# A nanobody against a Bacteroidota tetratricopeptide repeat protein

We began with a nanobody modelled against a tetratricopeptide repeat protein from Bacteroidota, or possibly one domain of it.

The target: MNAADKYYLKAKDNYPYNLEEALEALDYGLSHDDAHAGLLVLQGRIYYRDLSRFEAARENFELALYHDPAYVHTYYEYVRLAIILDDFTRAEKLIGKALTVPGIDKSRIYYNEALMLEKQGAYSDAINSIKKAMLHCQDKNCHEFFTGELERLLAKNTQSKEDSNKSSVVVKYAG

The starting nanobody: QVQLQESGGGLVQPGGSLRLSCAASGTSLSFNDMGWYRQAPGKERELVASIEDFLDTNYAESVEGRFTISRDNVKNTLYLQMNSLKPEDTAMYYCRDLISNSWGQGTQVTVSS

Predicted structure:
Amino acid sequence: MNAADKYYLKAKDNYPYNLEEALEALDYGLSHDDAHAGLLVLQGRIYYRDLSRFEAARENFELALYHDPAYVHTYYEYVRLAIILDDFTRAEKLIGKALTVPGIDKSRIYYNEALMLEKQGAYSDAINSIKKAMLHCQDKNCHEFFTGELERLLAKNTQSKEDSNKSSVVVKYAG
Amino acid sequence: QVQLQESGGGLVQPGGSLRLSCAASGTSLSFNDMGWYRQAPGKERELVASIEDFLDTNYAESVEGRFTISRDNVKNTLYLQMNSLKPEDTAMYYCRDLISNSWGQGTQVTVSS
């Protein structure tokens, strides 16, 4: 195990409870290998989840993609960041790419697609993405989670249709 | 604007249980990473439990096996089930949206005979 891998494991062991020690390990690891995707992605995660440094996080994920486009964890984090920033063009591109990467957790990617679509009010499309996520579930807990998400999104979709129908009825009577 | 409101704190005897709730508005808990923190008198605020993505949970060593973090995305509410409470669990408990770095106002938990 090389020095960068050693510091990556040390950073993981300390995150999230010993944040200062995790960051120190990341600094040492990146001084040994500034192209290490694991170190870049973990640092990027800390930047957007713990430090509110969204642009710095994006830069780390872009570097990780450049150096190792097959590293699955880059996609899990960068899709989330893109959705947080309402960069839906980027999120869609990352989702499409992630689904072609060997070893990707498709349930995770389709779930993030559903959340992106829900944020845009596209509830019917979000429901379809949840169903795709469920097809890739490997255990009962995953199925139970997505069953709950499906129920929640179905309720939102029904309310959205009711609101639209009331608006249509009002327009008809007014016209 | 993210708003978080904790409830469910109180006075309880050692060995007892409490369930804390955190009602969220202005954000969807389905998307966000959420955590429970606590601050005892004279101590720094510390992470107690977090829930990330849809199934990834983390616990402080001092509460593992006794506390359970969960969420109800339909009600947009985060929970902390606290069992086998000890006097050292006495603290103000806060929920936090880790993405927006928003905090609730806190709910007091006091464990004393």

Numbering runs sequentially along each chain, not by an antibody scheme. Every structure and verdict here came from computation, with nothing measured in an assay.

The nanobody sat against a largely helical surface rich in arginine. Its D33, E52 and D53 formed salt bridges among the target's R45, R49, R80 and R108. In CDR1, S30 hydrogen-bonded to target Y111, E149 and R152, while F31 lay against R80, I83, I84 and L115. In CDR2, F54 rested on target R108, Y111, F145 and F146, with L55 also on F145. From CDR3, I99 reached target I84.

Mutations were always in the binder, and each trial was built on and compared with the best design so far, the reference.

## The hydrophobic contacts and CDR3

Trial 1 combined F54V, L98I and N101D, and was predicted to diminish binding. Valine is much smaller than the ring that had covered target Y111 and F145, while the two CDR3 positions had only grazed the target. With no reliable pose for the variant, the cause stayed open.

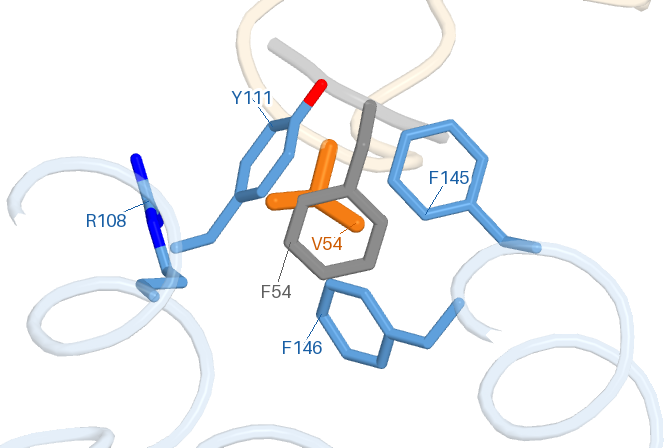
F54V beside target R108, Y111, F145 and F146, with the old side chain gray, the new one orange and target residues blue. Dashes in these pictures mark polar contacts in a single prediction; the description keeps to bonds found in a majority of the models.

Trial 2, F31L with F54P, scored below the reference. It removed two aromatic rings at once, one from the target's I83 and L115 patch and one from its Y111 and F145 patch. No dependable complex emerged, so neither mutation could be singled out.

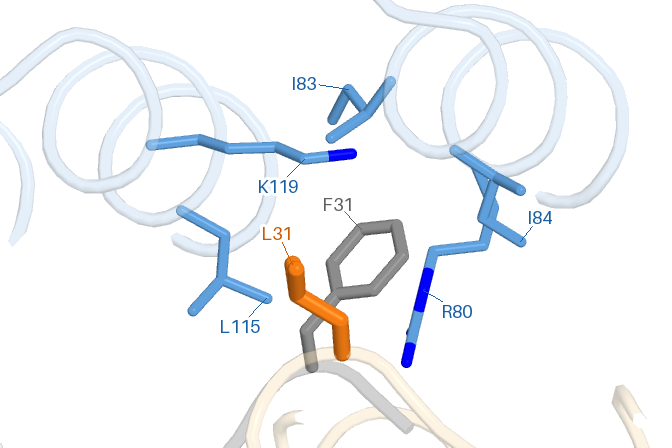
F31L with target R80, I83, I84, L115 and K119.

In trial 3, L98R alone was predicted to boost binding greatly. The CDR3 leucine had merely brushed target R49 and D50, whereas arginine formed a salt bridge with D50 and a hydrogen bond to Y15. Its length and positive charge apparently suited this acidic spot on a basic surface. Binder D56 also gained a bridge to target R108, and this became the reference.

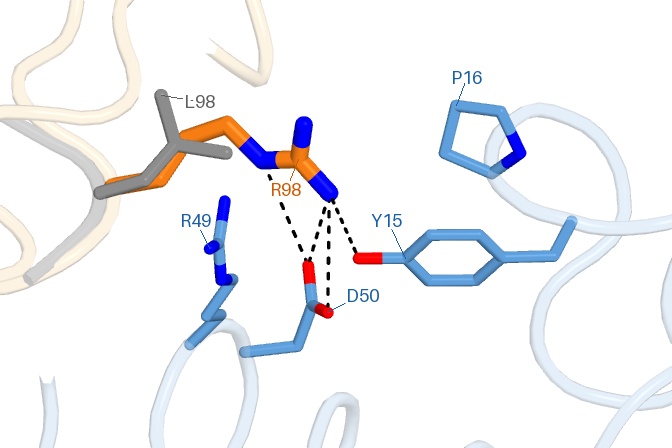
L98R with target Y15, P16, R49 and D50.

## Around the target's R49 and R80

Trial 4 brought D33R, S50K and L55M, and the predicted effect was strongly negative. Binder D33 had been paired with target R49, S50 had skimmed P16, and L55 had rested on F145. Adding positive charges near R49 could have caused repulsion, but there was no trustworthy pose to check.

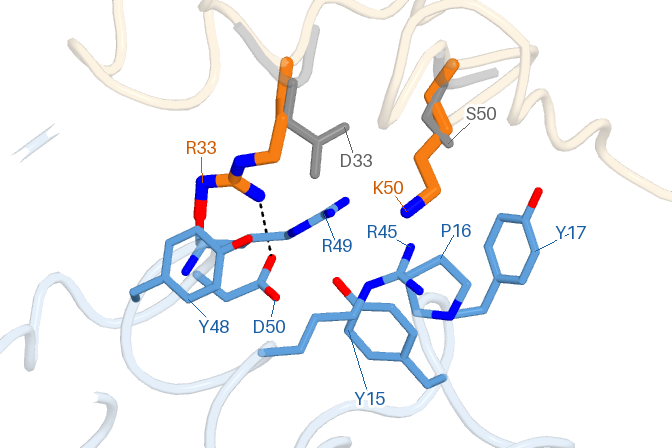
D33R and S50K near target P16, Y17, R45, R49 and D50.

Trial 5 tested F31L by itself and scored level with the reference. Leucine kept the backbone hydrogen bond to target R80 and the packing on I83 and L115, exchanging side-chain contact with R80 and I84 for K119. A ring seemed unnecessary here, though the reference kept its F31.

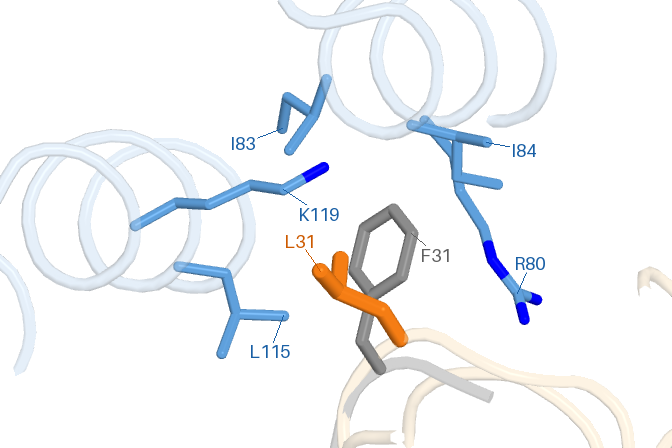
F31L against target R80, I83, I84, L115 and K119.

## The target's Y15 to Y17 loop and D50

With N32Y, D56E and N58K, trial 6 was expected to be a stronger binder. Position 58 in CDR2 had made no lasting contact, but lysine lay along target Y17 and hydrogen-bonded to both Y17 and the backbone of Y15. Binder Y32 only grazed target R80, and E56 gave up the bridge to R108. The contacts pointed to K58, although it was never tested alone. All three mutations were carried forward.

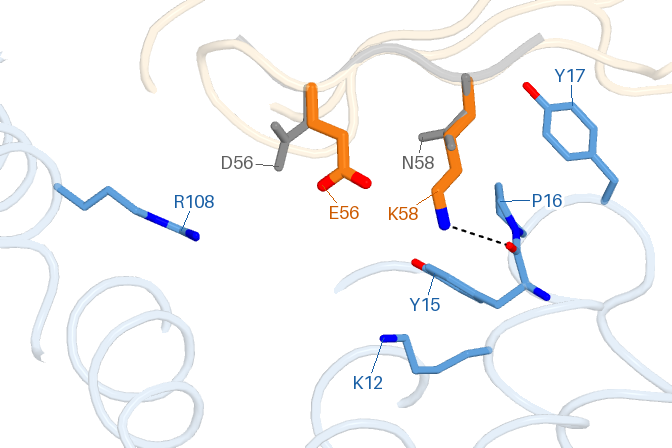
N58K and D56E with target K12, Y15, P16, Y17 and R108.

Trial 7, the single mutation R96E, was predicted to diminish binding. Binder R96 had lightly touched target D50, and glutamate made no stable contact. Reversing the charge probably made CDR3 less compatible with that aspartate, even without breaking a salt bridge.

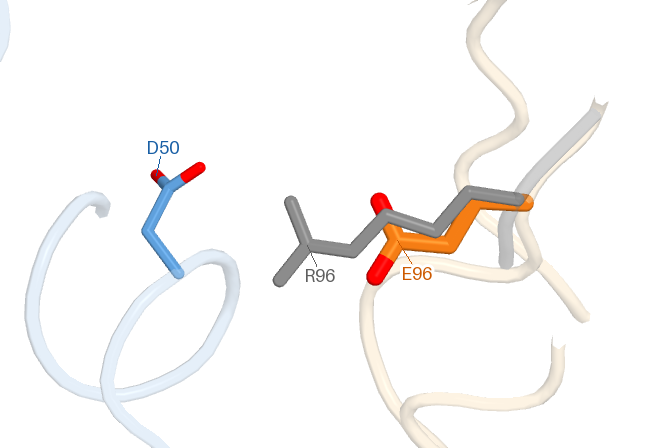
R96E and target D50.

S28A, R96K and R98Y made up trial 8, which scored far below the reference. Binder K96 gained a salt bridge to target D50, but tyrosine at 98 lost the bonds to both D50 and Y15. A28 lost only a glancing contact with target R152. A nearby positive charge apparently could not substitute for R98.

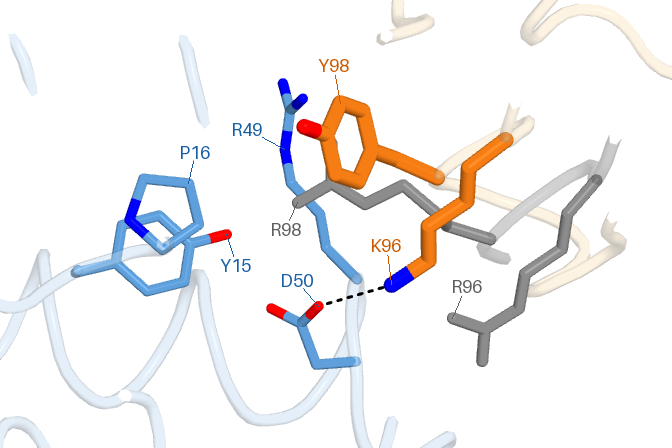
R98Y and R96K with target Y15, P16, R49 and D50.

Trial 9 introduced L55I, E56Y and R98I, and was expected to be a much weaker binder. L55 had covered target C142 and F145, while E56 had no regular partner. The pose was too uncertain to read, but isoleucine at 98 could supply neither of arginine's polar side-chain bonds.

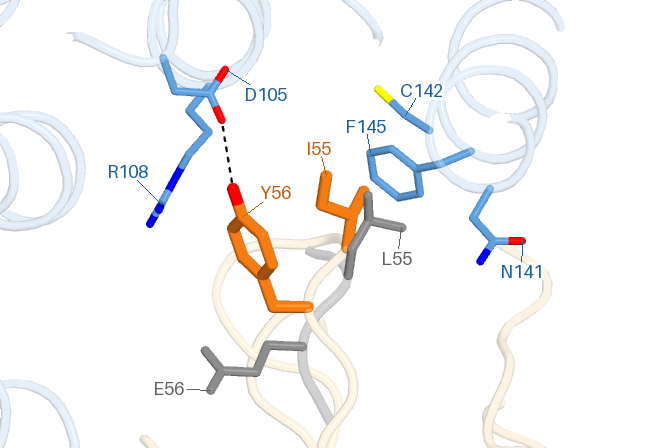
L55I and E56Y near target D105, R108, N141, C142 and F145.

## The arginine cluster and its edges

For trial 10, with F31L, Y32Q and D53L, the predicted effect was negative. Leucine at 53 packed on target R80 in place of the salt bridge to R108. Binder L31 lost its hold on the target, and Q32 grazed R80 as tyrosine had. Since F31L had been neutral on an earlier reference, the missing acid was the likelier cause.

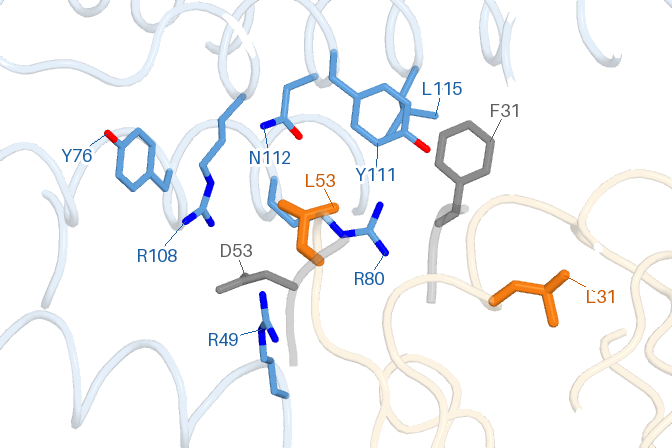
D53L and F31L with target R49, R80, R108, Y111 and L115.

Trial 11, S28I, left predicted binding essentially unchanged. The CDR1 serine had just reached target R152, and isoleucine found no consistent partner, as might be expected at the rim of an interface. The reference stayed.

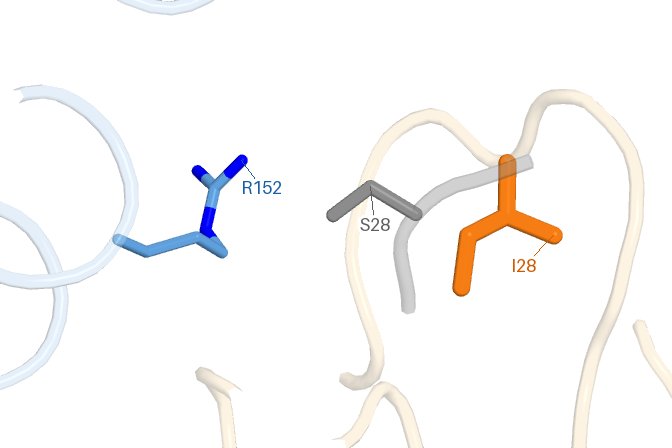
S28I and target R152.

Trial 12 joined F31W, E52Y and D53R, and was predicted to diminish binding sharply. Binder E52 and D53 had bridged to target R45 and R108, so both acids vanished and a positive charge arrived among arginines. Tryptophan also added bulk where F31 had met target I83 and L115. Without a credible pose, charge mismatch remained an inference.

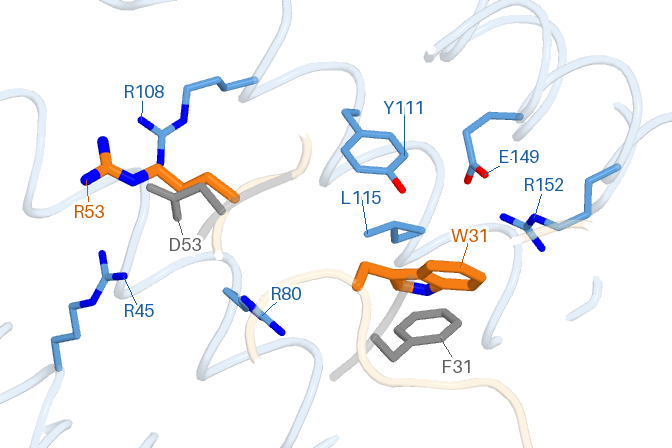
F31W and D53R, with the variant laid onto the earlier design's pose, near target R45, R80, R108, Y111 and L115.

## The Y111 and F145 patch and neighboring CDR1

Trial 13, carrying F31S, F54W and R98D, scored below the reference. Tryptophan kept the old contacts of binder F54 and added target S107 and C142. However, S31 lost the packing on target I83 and L115, and D98 lost the bonds to Y15 and D50. Those losses could have masked any benefit from the larger ring.

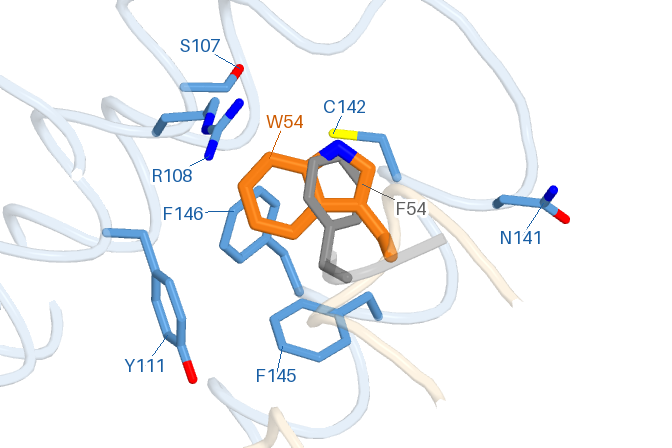
F54W, with the old binder laid onto the new pose, against target S107, R108, Y111, C142, F145 and F146.

Trial 14 reversed an earlier mutation with Y32N, and the predicted effect was negligible. Both side chains only skimmed target R80. This suggested that the gain in trial 6 came from its CDR2 mutations. The reference retained Y32.

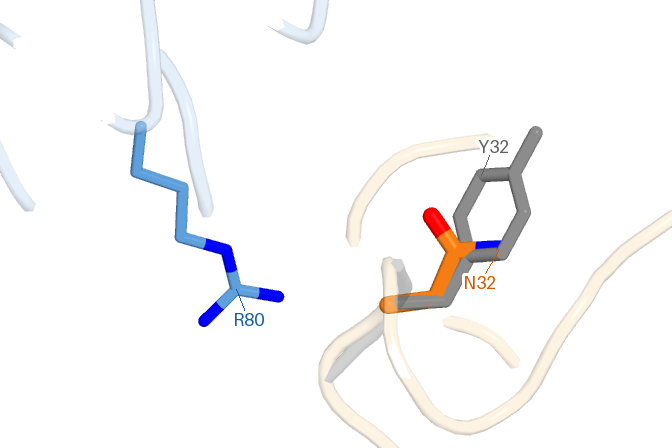
Y32N beside target R80.

Trial 15 paired S30G with F54P and was predicted to boost binding. Glycine lost the hydrogen bonds to target E149 and R152, while proline kept Y111 and F145 but released R108 and F146. These contacts did not explain the gain. Perhaps a flexible glycine and a rigid proline let the loops settle differently. F54P had scored lower in trial 2, with another partner mutation and reference, so context appeared to matter. The pair entered the reference.

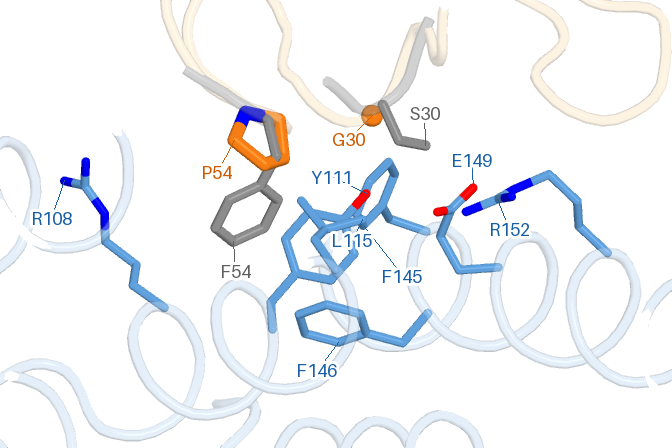
F54P and S30G with target R108, Y111, F145, F146, E149 and R152.

## CDR1 and CDR2 across the central helices

Y32H, E52G and P54M came together in trial 16, which was expected to be a far weaker binder. In the reference, Y32 now lay on target R80 and hydrogen-bonded to N112, E52 engaged P16, R45 and R49, and P54 sat on Y111 and F145. Losing the acid and loosening CDR2 may both have mattered, but the variant could not be placed with confidence.

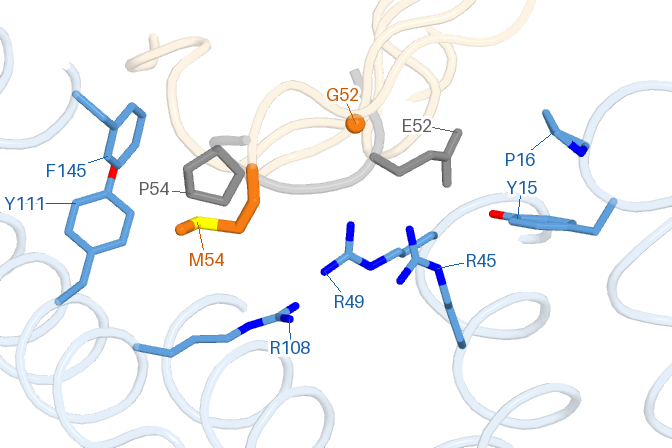
P54M and E52G near target P16, R45, R49, Y111 and F145.

Trial 17, with S28I, D33P and S100T, scored above the reference. Proline gave up the salt bridges to target R49 and R80 but stayed against R49, and neither I28 nor T100 made steady contact. Meanwhile, binder L29 gained packing on target R80, and Y32 a backbone hydrogen bond to it. Proline may have shaped CDR1 favorably, though it was not tested separately. All three mutations were kept.

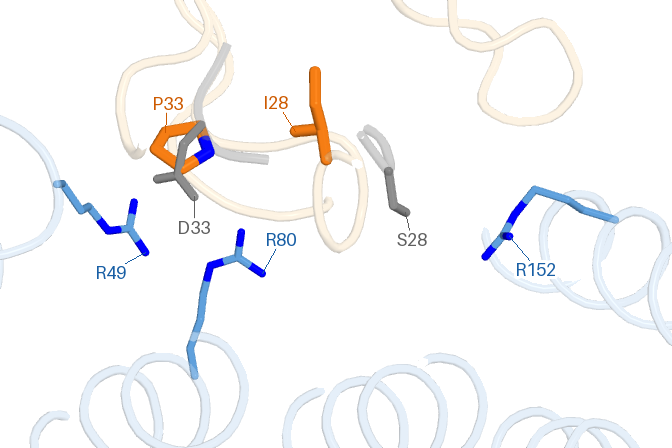
D33P and S28I with target R49, R80 and R152.

In trial 18, Y32R, D53N and P54Y had a large negative predicted effect. Binder D53 had bridged to target R45, R49 and R108, whereas asparagine barely reached R108. R32 lost tyrosine's grip on target R80, and L29 came away from R80 and I83. Tyrosine at 54 regained target R108 and F146, but the wider packing evidently did not compensate.

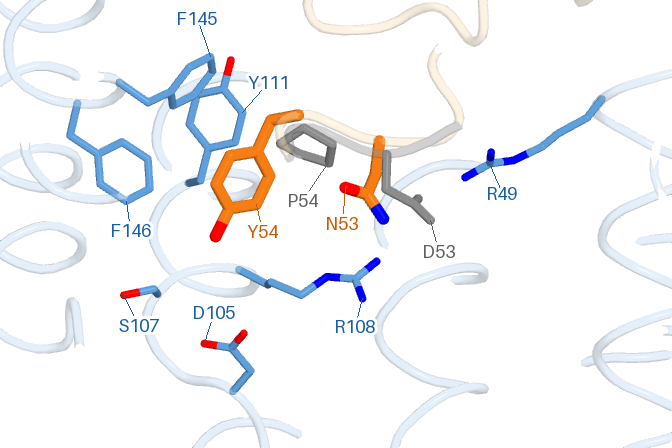
P54Y and D53N with target R49, R108, Y111, F145 and F146.

## What this target wants

The best design overall came from trial 17. It carried S28I, S30G, N32Y, D33P, F54P, D56E, N58K, L98R and S100T, had a confidently modelled interface, and was expected to be a far stronger binder than the start.

Its sequence: QVQLQESGGGLVQPGGSLRLSCAASGTILGFYPMGWYRQAPGKERELVASIEDPLETKYAESVEGRFTISRDNVKNTLYLQMNSLKPEDTAMYYCRDRITNSWGQGTQVTVSS

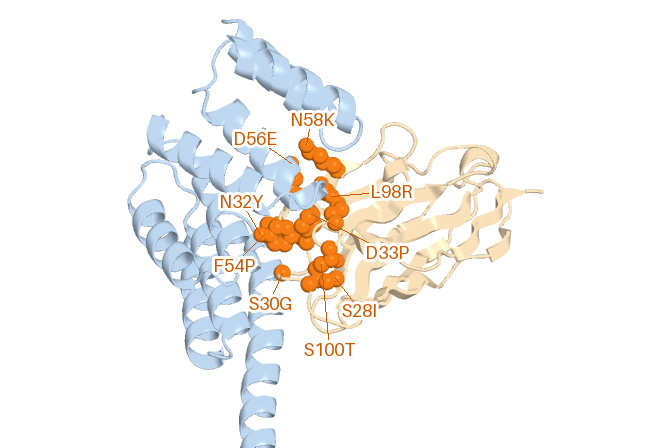
The whole final complex, with the target pale blue, the binder pale orange and side chains that differ from the start as orange spheres.

The predictions favored charge matched to each part of the surface. The clearest case was binder R98, reaching target D50 and Y15, with a positive neighbor at 96. Acids at binder 52 and 53 suited target R45, R49 and R108. Every variant that replaced either acid or R98 scored lower, although always with other mutations present.

Around those charges, the favored design laid K58 along target Y17, with support from binder L47, Y59 and A60. Binder L29 and Y32 held target R80, with L29 also covering I83 and L115. P54 and L55 supplied nonpolar contact with target Y111, C142 and F145, and I99 with Y48, I84 and the target's own F54. Prolines at binder 33 and 54 were favored in the combinations that were kept, while position 28 appeared tolerant.

The predictions argued against an acid at binder 96 or 98, against new positive charges facing the target's arginines, and against giving up the charges at 52, 53 or 98 for extra bulk.